The target was the gp18 domain-containing baseplate plug protein of cyanophage Pam3, possibly just one domain of it. Its site was a patch of strands and loops that included the N-terminal stretch, and the binder was a nanobody, numbered sequentially along its chain. Every structure and every verdict on binding here was computed rather than measured.

The target's sequence: MGISTIPLRAIASQSVNVILAGQPCTIDLRQRGGRQYLSLSLNGTPICQGVLLVNRSAIVRAAYTGFIGDIAVIDTQGDDAPEYTGWGTRWFLAFNDAV

The starting nanobody: QVQLQESGGGLVQPGGSLRLSCAASGRTSSRDPMSWFRQAPGKEREFVAVALHLEGATFYADSVQGRFTVSRDDAKNTVYLQMNSLKPEDTAVYYCAILVITPNFEPSQYWGQGTQVTVSS

Computed backbone of the complex, before any changes:
Amino acid sequence: MGISTIPLRAIASQSVNVILAGQPCTIDLRQRGGRQYLSLSLNGTPICQGVLLVNRSAIVRAAYTGFIGDIAVIDTQGDDAPEYTGWGTRWFLAFNDAV
Amino acid sequence: QVQLQESGGGLVQPGGSLRLSCAASGRTSSRDPMSWFRQAPGKEREFVAVALHLEGATFYADSVQGRFTVSRDDAKNTVYLQMNSLKPEDTAVYYCAILVITPNFEPSQYWGQGTQVTVSS
Repeated sequence: MGISTIPLRAIASQSVNVILAGQPCTIDLRQRGGRQYLSLSLNGTPICQGVLLVNRSAIVRAAYTGFIGDIAVIDTQGDDAPEYTGWGTRWFLAFNDAV
Repeated sequence: QVQLQESGGGLVQPGGSLRLSCAASGRTSSRDPMSWFRQAPGKEREFVAVALHLEGATFYADSVQGRFTVSRDDAKNTVYLQMNSLKPEDTAVYYCAILVITPNFEPSQYWGQGTQVTVSS
């Protein structure tokens, strides 16, 4: 139980396979119009698609059957939306398994 | 609160090596990201490296990639920075940082007092 940070590379688009609280997940990040959008799949099943990333907003939000926890972007230096060059330094993608 | 204690700084010649350590205590977890930053005189503090808990992932600034290695000992809640092939431009105060995130996604970043690294002939 606790908060973890999801490893992201400082690149414009990426697909990351990660195990979150025992759940095999794929996180897709896409750049569009200067903004980062996130899609999350669990065991190949979409949980959310094309969510605009903003600071400290829980991404899954509602209790969705089949996904344990929630994800949010953390800006360590302000209250700004993430820029891909700052993944891992200024902005982090956090996972809370206790939601 | 969280306290960070850096050690291992010093004077070294170009091409030399140093190993920095940073021990964290207080309300922290082995899941909390631990980072190294540095600040040279007259310059802004810049990112050097970060060690994450998940998958043991590490990331580096381009300027140190291949020369520096960050690692952590979760049992001791300690992060290390192995600095090899040191150059005069690596001269700086090196700071350890830890990012603590609450369950409501509220971040707090804590900093050590810094340790001086000087690379000079």

At the start, the binder's CDR1 and CDR2 lay along target residues Gly2 to Arg9. Its CDR3 reached Ile3, Arg56 and the strands around Ile74 and Ala94. This design was the first running best, and each mutant was built on the running best of the moment.

With F105V, in CDR3, the predicted interface was far worse than that of the running best. The binder's Phe105 had rested against target Ile71, Ala72, Ile74, Ala94 and Asn96, whereas the mutant could not be placed reliably. Valine was probably too short to cover this largely hydrophobic patch.

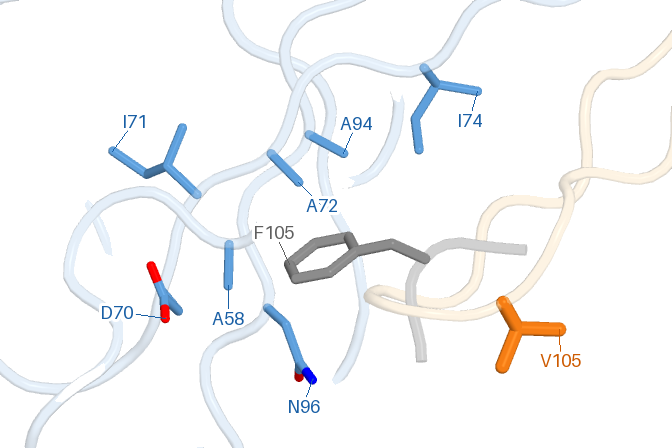
F105V overlaid on the earlier pose near target Ala72, Ile74 and Ala94, with the old side chain gray, the new one orange and target residues blue. These views use one predicted model apiece and draw its polar contacts as dashes; the text follows the consensus of the predictions, so the two can differ.

As a result of F105I, predicted affinity fell sharply. Again no dependable pose emerged. Isoleucine is larger than valine but also branches close to the backbone, which suggested that shape mattered here as well as hydrophobicity.

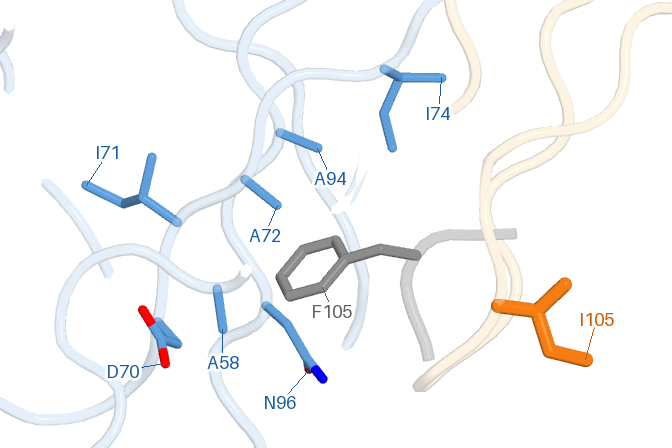
F105I overlaid on the earlier pose near target Ile71, Ala72 and Ile74.

Assessed with I101R+T102I, also in CDR3, the binder fell far short of the running best in the predictions. Its Ile101 had bridged target Ile3 and Ile74, while Thr102 only grazed Ile3. The mutant's pose was uncertain. A charge between two hydrophobic side chains was a plausible cause, though neither substitution was tested alone.

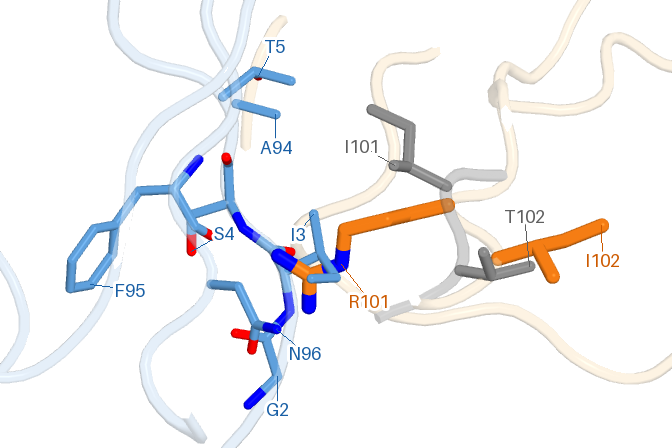
I101R+T102I overlaid on the earlier pose near target Ile3, Ala94 and Phe95.

The F59I+F105L pair left predicted affinity about where it was. In CDR2, Phe59 had covered target Pro7, Leu8 and Arg9, but isoleucine only brushed Leu8. The binder's Leu105 kept target Ile74 and added packing and a backbone hydrogen bond with Arg56, while its Pro103 lost a backbone hydrogen bond to target Asn96. Gains may have offset losses, and in this pairing at least, position 105 did not need a ring. The pair was not kept.

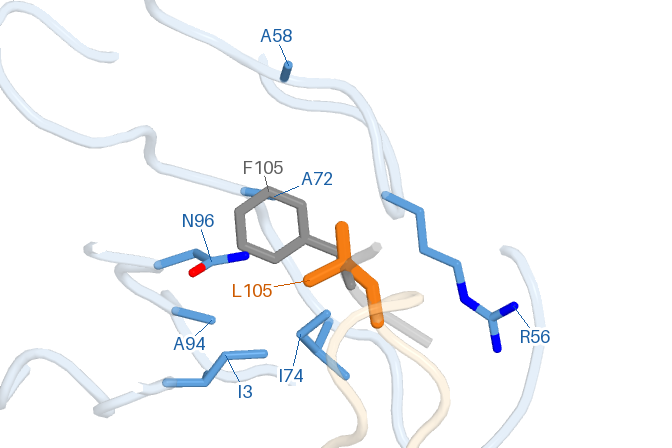
F105L beside target Arg56, Ala72 and Ile74.

Once L52I+L54P entered CDR2, binding was expected to drop well below the running best. Both binder leucines had touched target Pro7, and Leu54 also met Ser4 and Ile6. Ile52 lay against target Phe92 instead, Pro54 found no steady partner, and the binder's Arg31 lost its hydrogen bond to target Ser4. The hold on the N-terminal stretch seemed to have loosened.

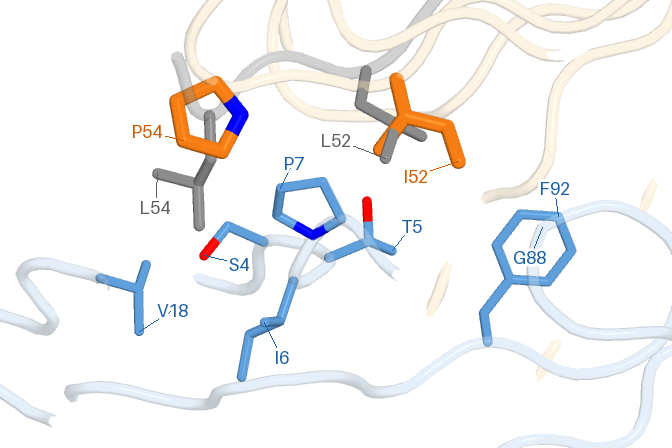
L52I+L54P beside target Ser4, Ile6, Pro7 and Phe92.

Computationally, the binder carrying L54T bound far less favorably than the running best. Threonine retained none of leucine's steady contacts. The binder's Arg31 again let go of target Gly2 and Ser4, and its Ala57 left Pro7. This single substitution suggested that a sizeable nonpolar side chain at 54 also supported neighboring contacts.

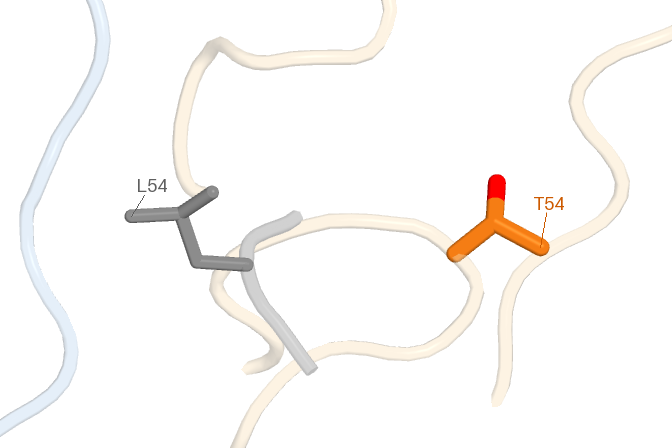
L54T with the old binder overlaid on the new pose and no target residue near enough to draw.

For R31S+L54I, the modelled interface was much poorer than that of the running best. In CDR1, Arg31 had lain against target Gly2 and Ile3 and hydrogen-bonded to Ser4, a reach that serine lacks. With Leu54 changed too and no trustworthy pose, the two effects could not be separated.

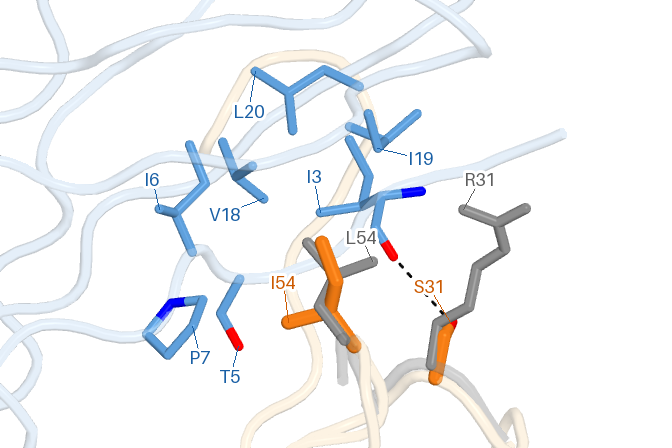
R31S+L54I with target Ile3, Ile6, Pro7 and Val18.

Following E106D, in CDR3, predicted affinity held roughly steady. Aspartate formed the same salt bridge with target Arg56 as glutamate had, so the acid's length seemed to matter little. The running best kept its glutamate.

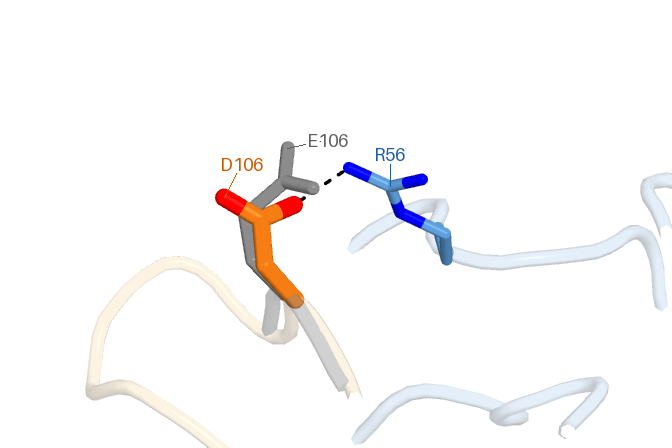
E106D beside target Arg56.

Assessed with F105W+E106Y, the binder outperformed the running best in the predictions. Trp105 kept all of phenylalanine's partners and added target Arg56, Asp70 and Phe95. Tyr106 traded the salt bridge for packing against Arg56, as aromatic rings often do with arginine. Elsewhere, binder Glu55 reached target Val18 and binder Pro107 reached target Thr76, although the Pro103 hydrogen bond disappeared. Broader aromatic coverage probably helped, but the credit belonged to the pair, and both were carried forward.

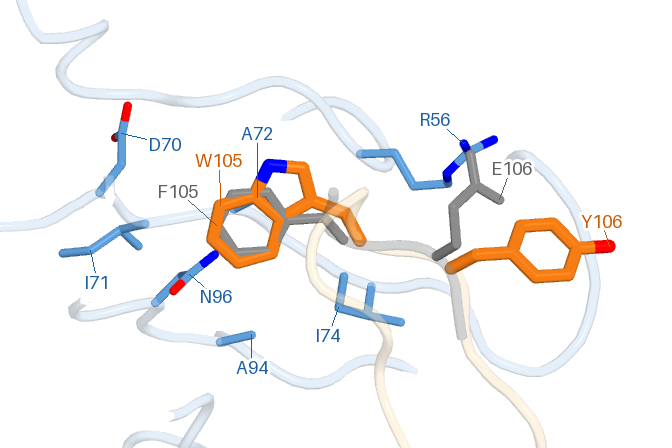
F105W+E106Y among target Arg56, Asp70, Ile74 and Ala94.

The E55L substitution, in CDR2, boosted predicted affinity. Glutamate had sat against target Val18, a nonpolar neighbor with nothing to offer a charge. Leucine settled against target Pro7, presumably a better match for this hydrophobic surface, and the mutant became the running best.

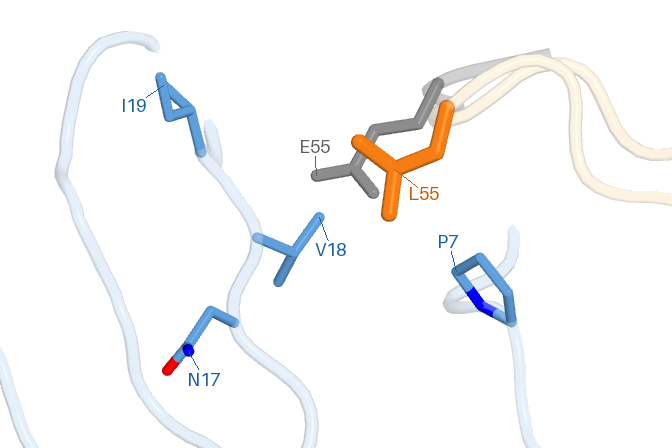
E55L near target Pro7 and Val18.

With G56N+F59M added to CDR2, binding was expected to increase over the running best. Binder position 56 made no steady contact as either glycine or asparagine. At 59, methionine kept target Arg9 but exchanged Pro7 and Leu8 for Trp87 and Gly88. Its flexible chain may have fitted between these loops better than a rigid ring, though an effect of asparagine on the binder's own loop could not be excluded. Both were retained.

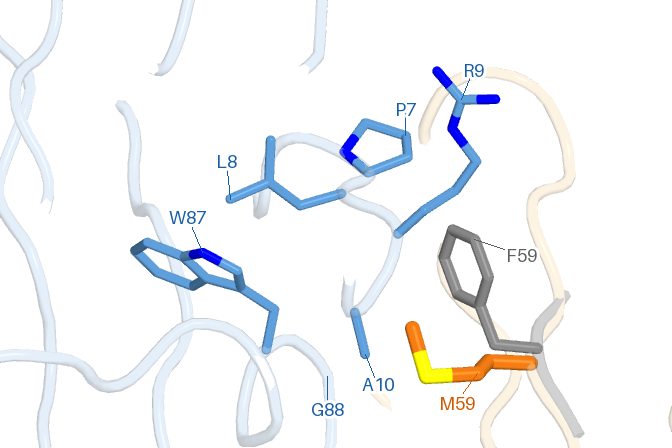
F59M beside target Arg9, Trp87 and Gly88.

In the calculations, the binder carrying L54F+Y106G bound much less favorably than the running best. By then its Leu54 also touched target Val18, and its Tyr106 both packed against and hydrogen-bonded to target Arg56. The mutant had no reliable pose. Phenylalanine may have crowded the first spot, while glycine left no side chain at the second, and either could have been responsible.

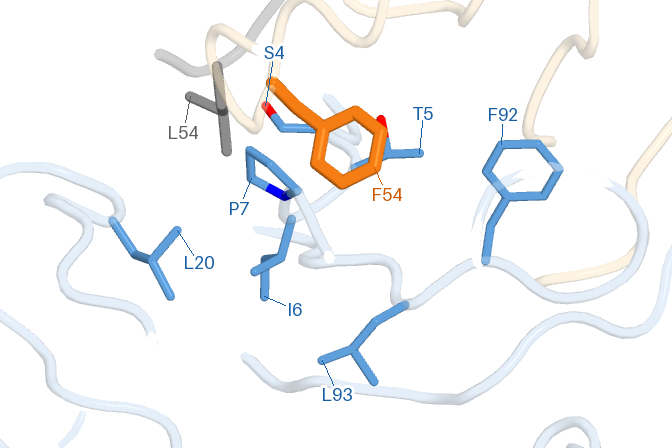
L54F overlaid on the earlier pose near target Ser4, Ile6 and Pro7.

The predicted interface for Y106F+P107F was far worse than that of the running best. Lacking the hydroxyl, Phe106 held no steady contact. Binder Pro107 had touched target Ile74 and Thr76, whereas Phe107 lay against Arg56, Ala72 and Ile74. The whole pose shifted, drawing framework Phe37 and Phe47 to target Gln77 and pulling binder Pro33 off target Thr5 and Phe92. Replacing a compact, rigid proline may have reshaped CDR3, though the lost hydrogen bond could also have contributed.

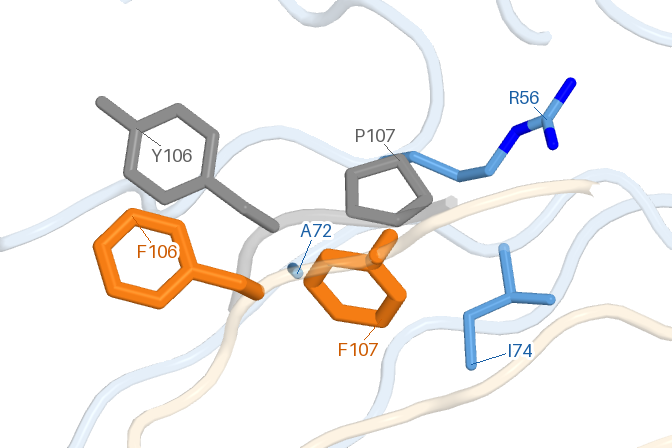
Y106F+P107F near target Arg56, Ala72 and Ile74, with the old binder overlaid on the new pose.

After L54I alone, predicted affinity stayed about level. Isoleucine kept target Ser4, Ile6 and Pro7 and exchanged Val18 for Thr5, while binder Met59 slipped off target Arg9 and Trp87. A similar aliphatic side chain thus seemed acceptable. That cast suspicion on R31S in the earlier pair, although the background had since changed. Leucine stayed in the running best.

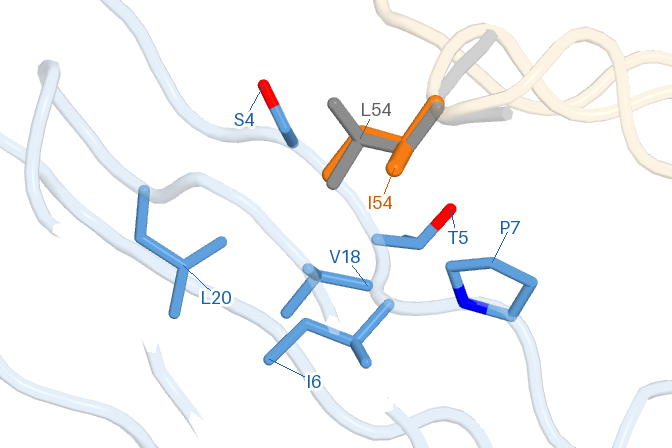
L54I beside target Ser4, Thr5, Ile6 and Pro7.

Assessed with L52P, the binder badly underperformed the running best in the predictions. Position 52 lost its contact with target Pro7, binder Leu54 came off target Ile6 and Pro7, and binder Arg31 left target Ile3. Proline restricts the backbone and lacks an amide hydrogen, so it may have distorted CDR2.

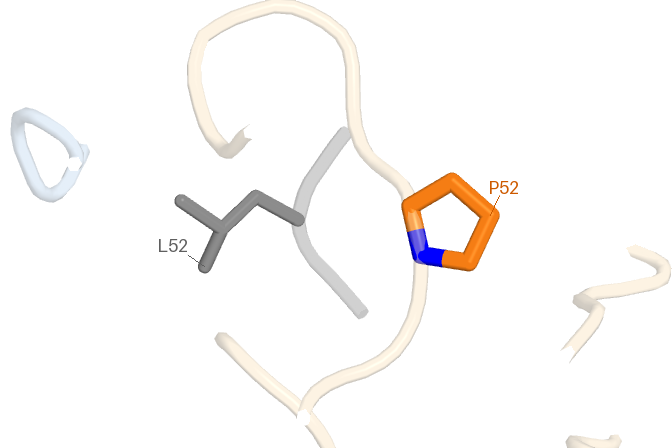
L52P with the old binder overlaid on the new pose and no target residue close enough to show.

The R31L+L52P pair severely compromised predicted affinity. Besides its contacts with target Ile3 and Ser4, Arg31 had by now formed a salt bridge with Asp97, whereas leucine merely skimmed Ser4. Pro52 did touch target Pro7 this time, but binder Leu54 lost Ile6 and Val18, and Leu55 lost Pro7. Since L52P had already fared poorly alone, the cost of R31L remained unknown.

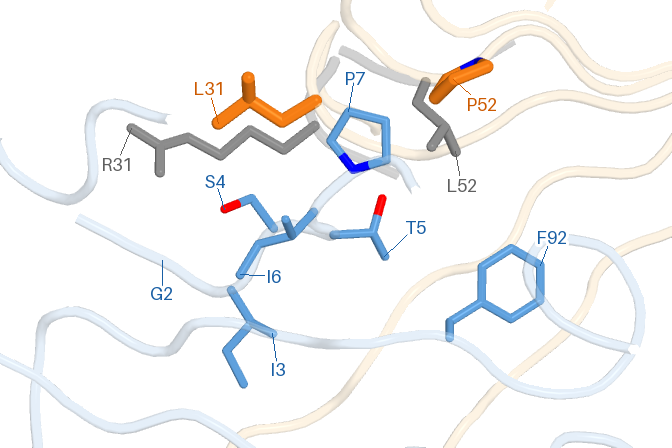
R31L+L52P near target Ile3, Ser4 and Pro7.

The overall best design therefore carried E55L+G56N+F59M+F105W+E106Y. It was predicted to bind far better than the starting nanobody, with a confidently modelled interface.

Its sequence: QVQLQESGGGLVQPGGSLRLSCAASGRTSSRDPMSWFRQAPGKEREFVAVALHLLNATMYADSVQGRFTVSRDDAKNTVYLQMNSLKPEDTAVYYCAILVITPNWYPSQYWGQGTQVTVSS

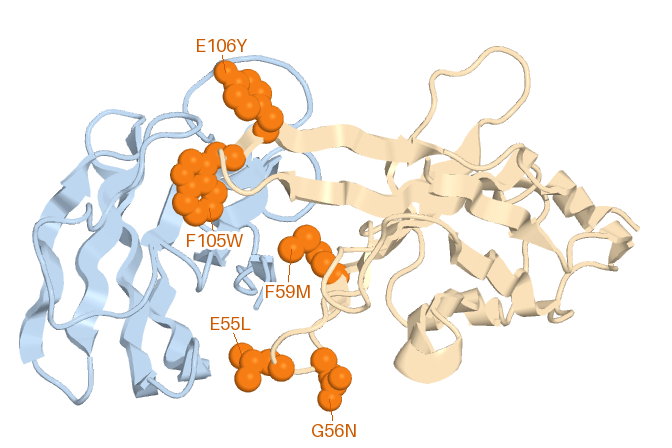
The whole final complex, with the target pale blue, the binder pale orange and side chains that differ from the start as orange spheres.

So what did this target want from a binder? The predictions favored broad coverage of the patch around target Ala72, Ile74 and Ala94, best achieved with Trp105 alongside Tyr106, which engaged target Arg56. They favored aliphatic side chains around target Pro7 and Val18: leucine at binder positions 52 and 55, and leucine or isoleucine at 54. Met59, introduced with Asn56, extended the interface to target Trp87. The best design also kept Arg31 as a polar partner for target Ser4 and Asp97, and Ile101 and Pro107 against target Ile74, although these were only ever changed in pairs.

The predictions argued against valine or isoleucine at binder position 105, threonine at 54, proline at 52 and an acid at 55. More tentatively, they disfavored a charge at 101, proline or phenylalanine at 54, a bulky ring at 107, and losing either Arg31 or the contact between position 106 and target Arg56.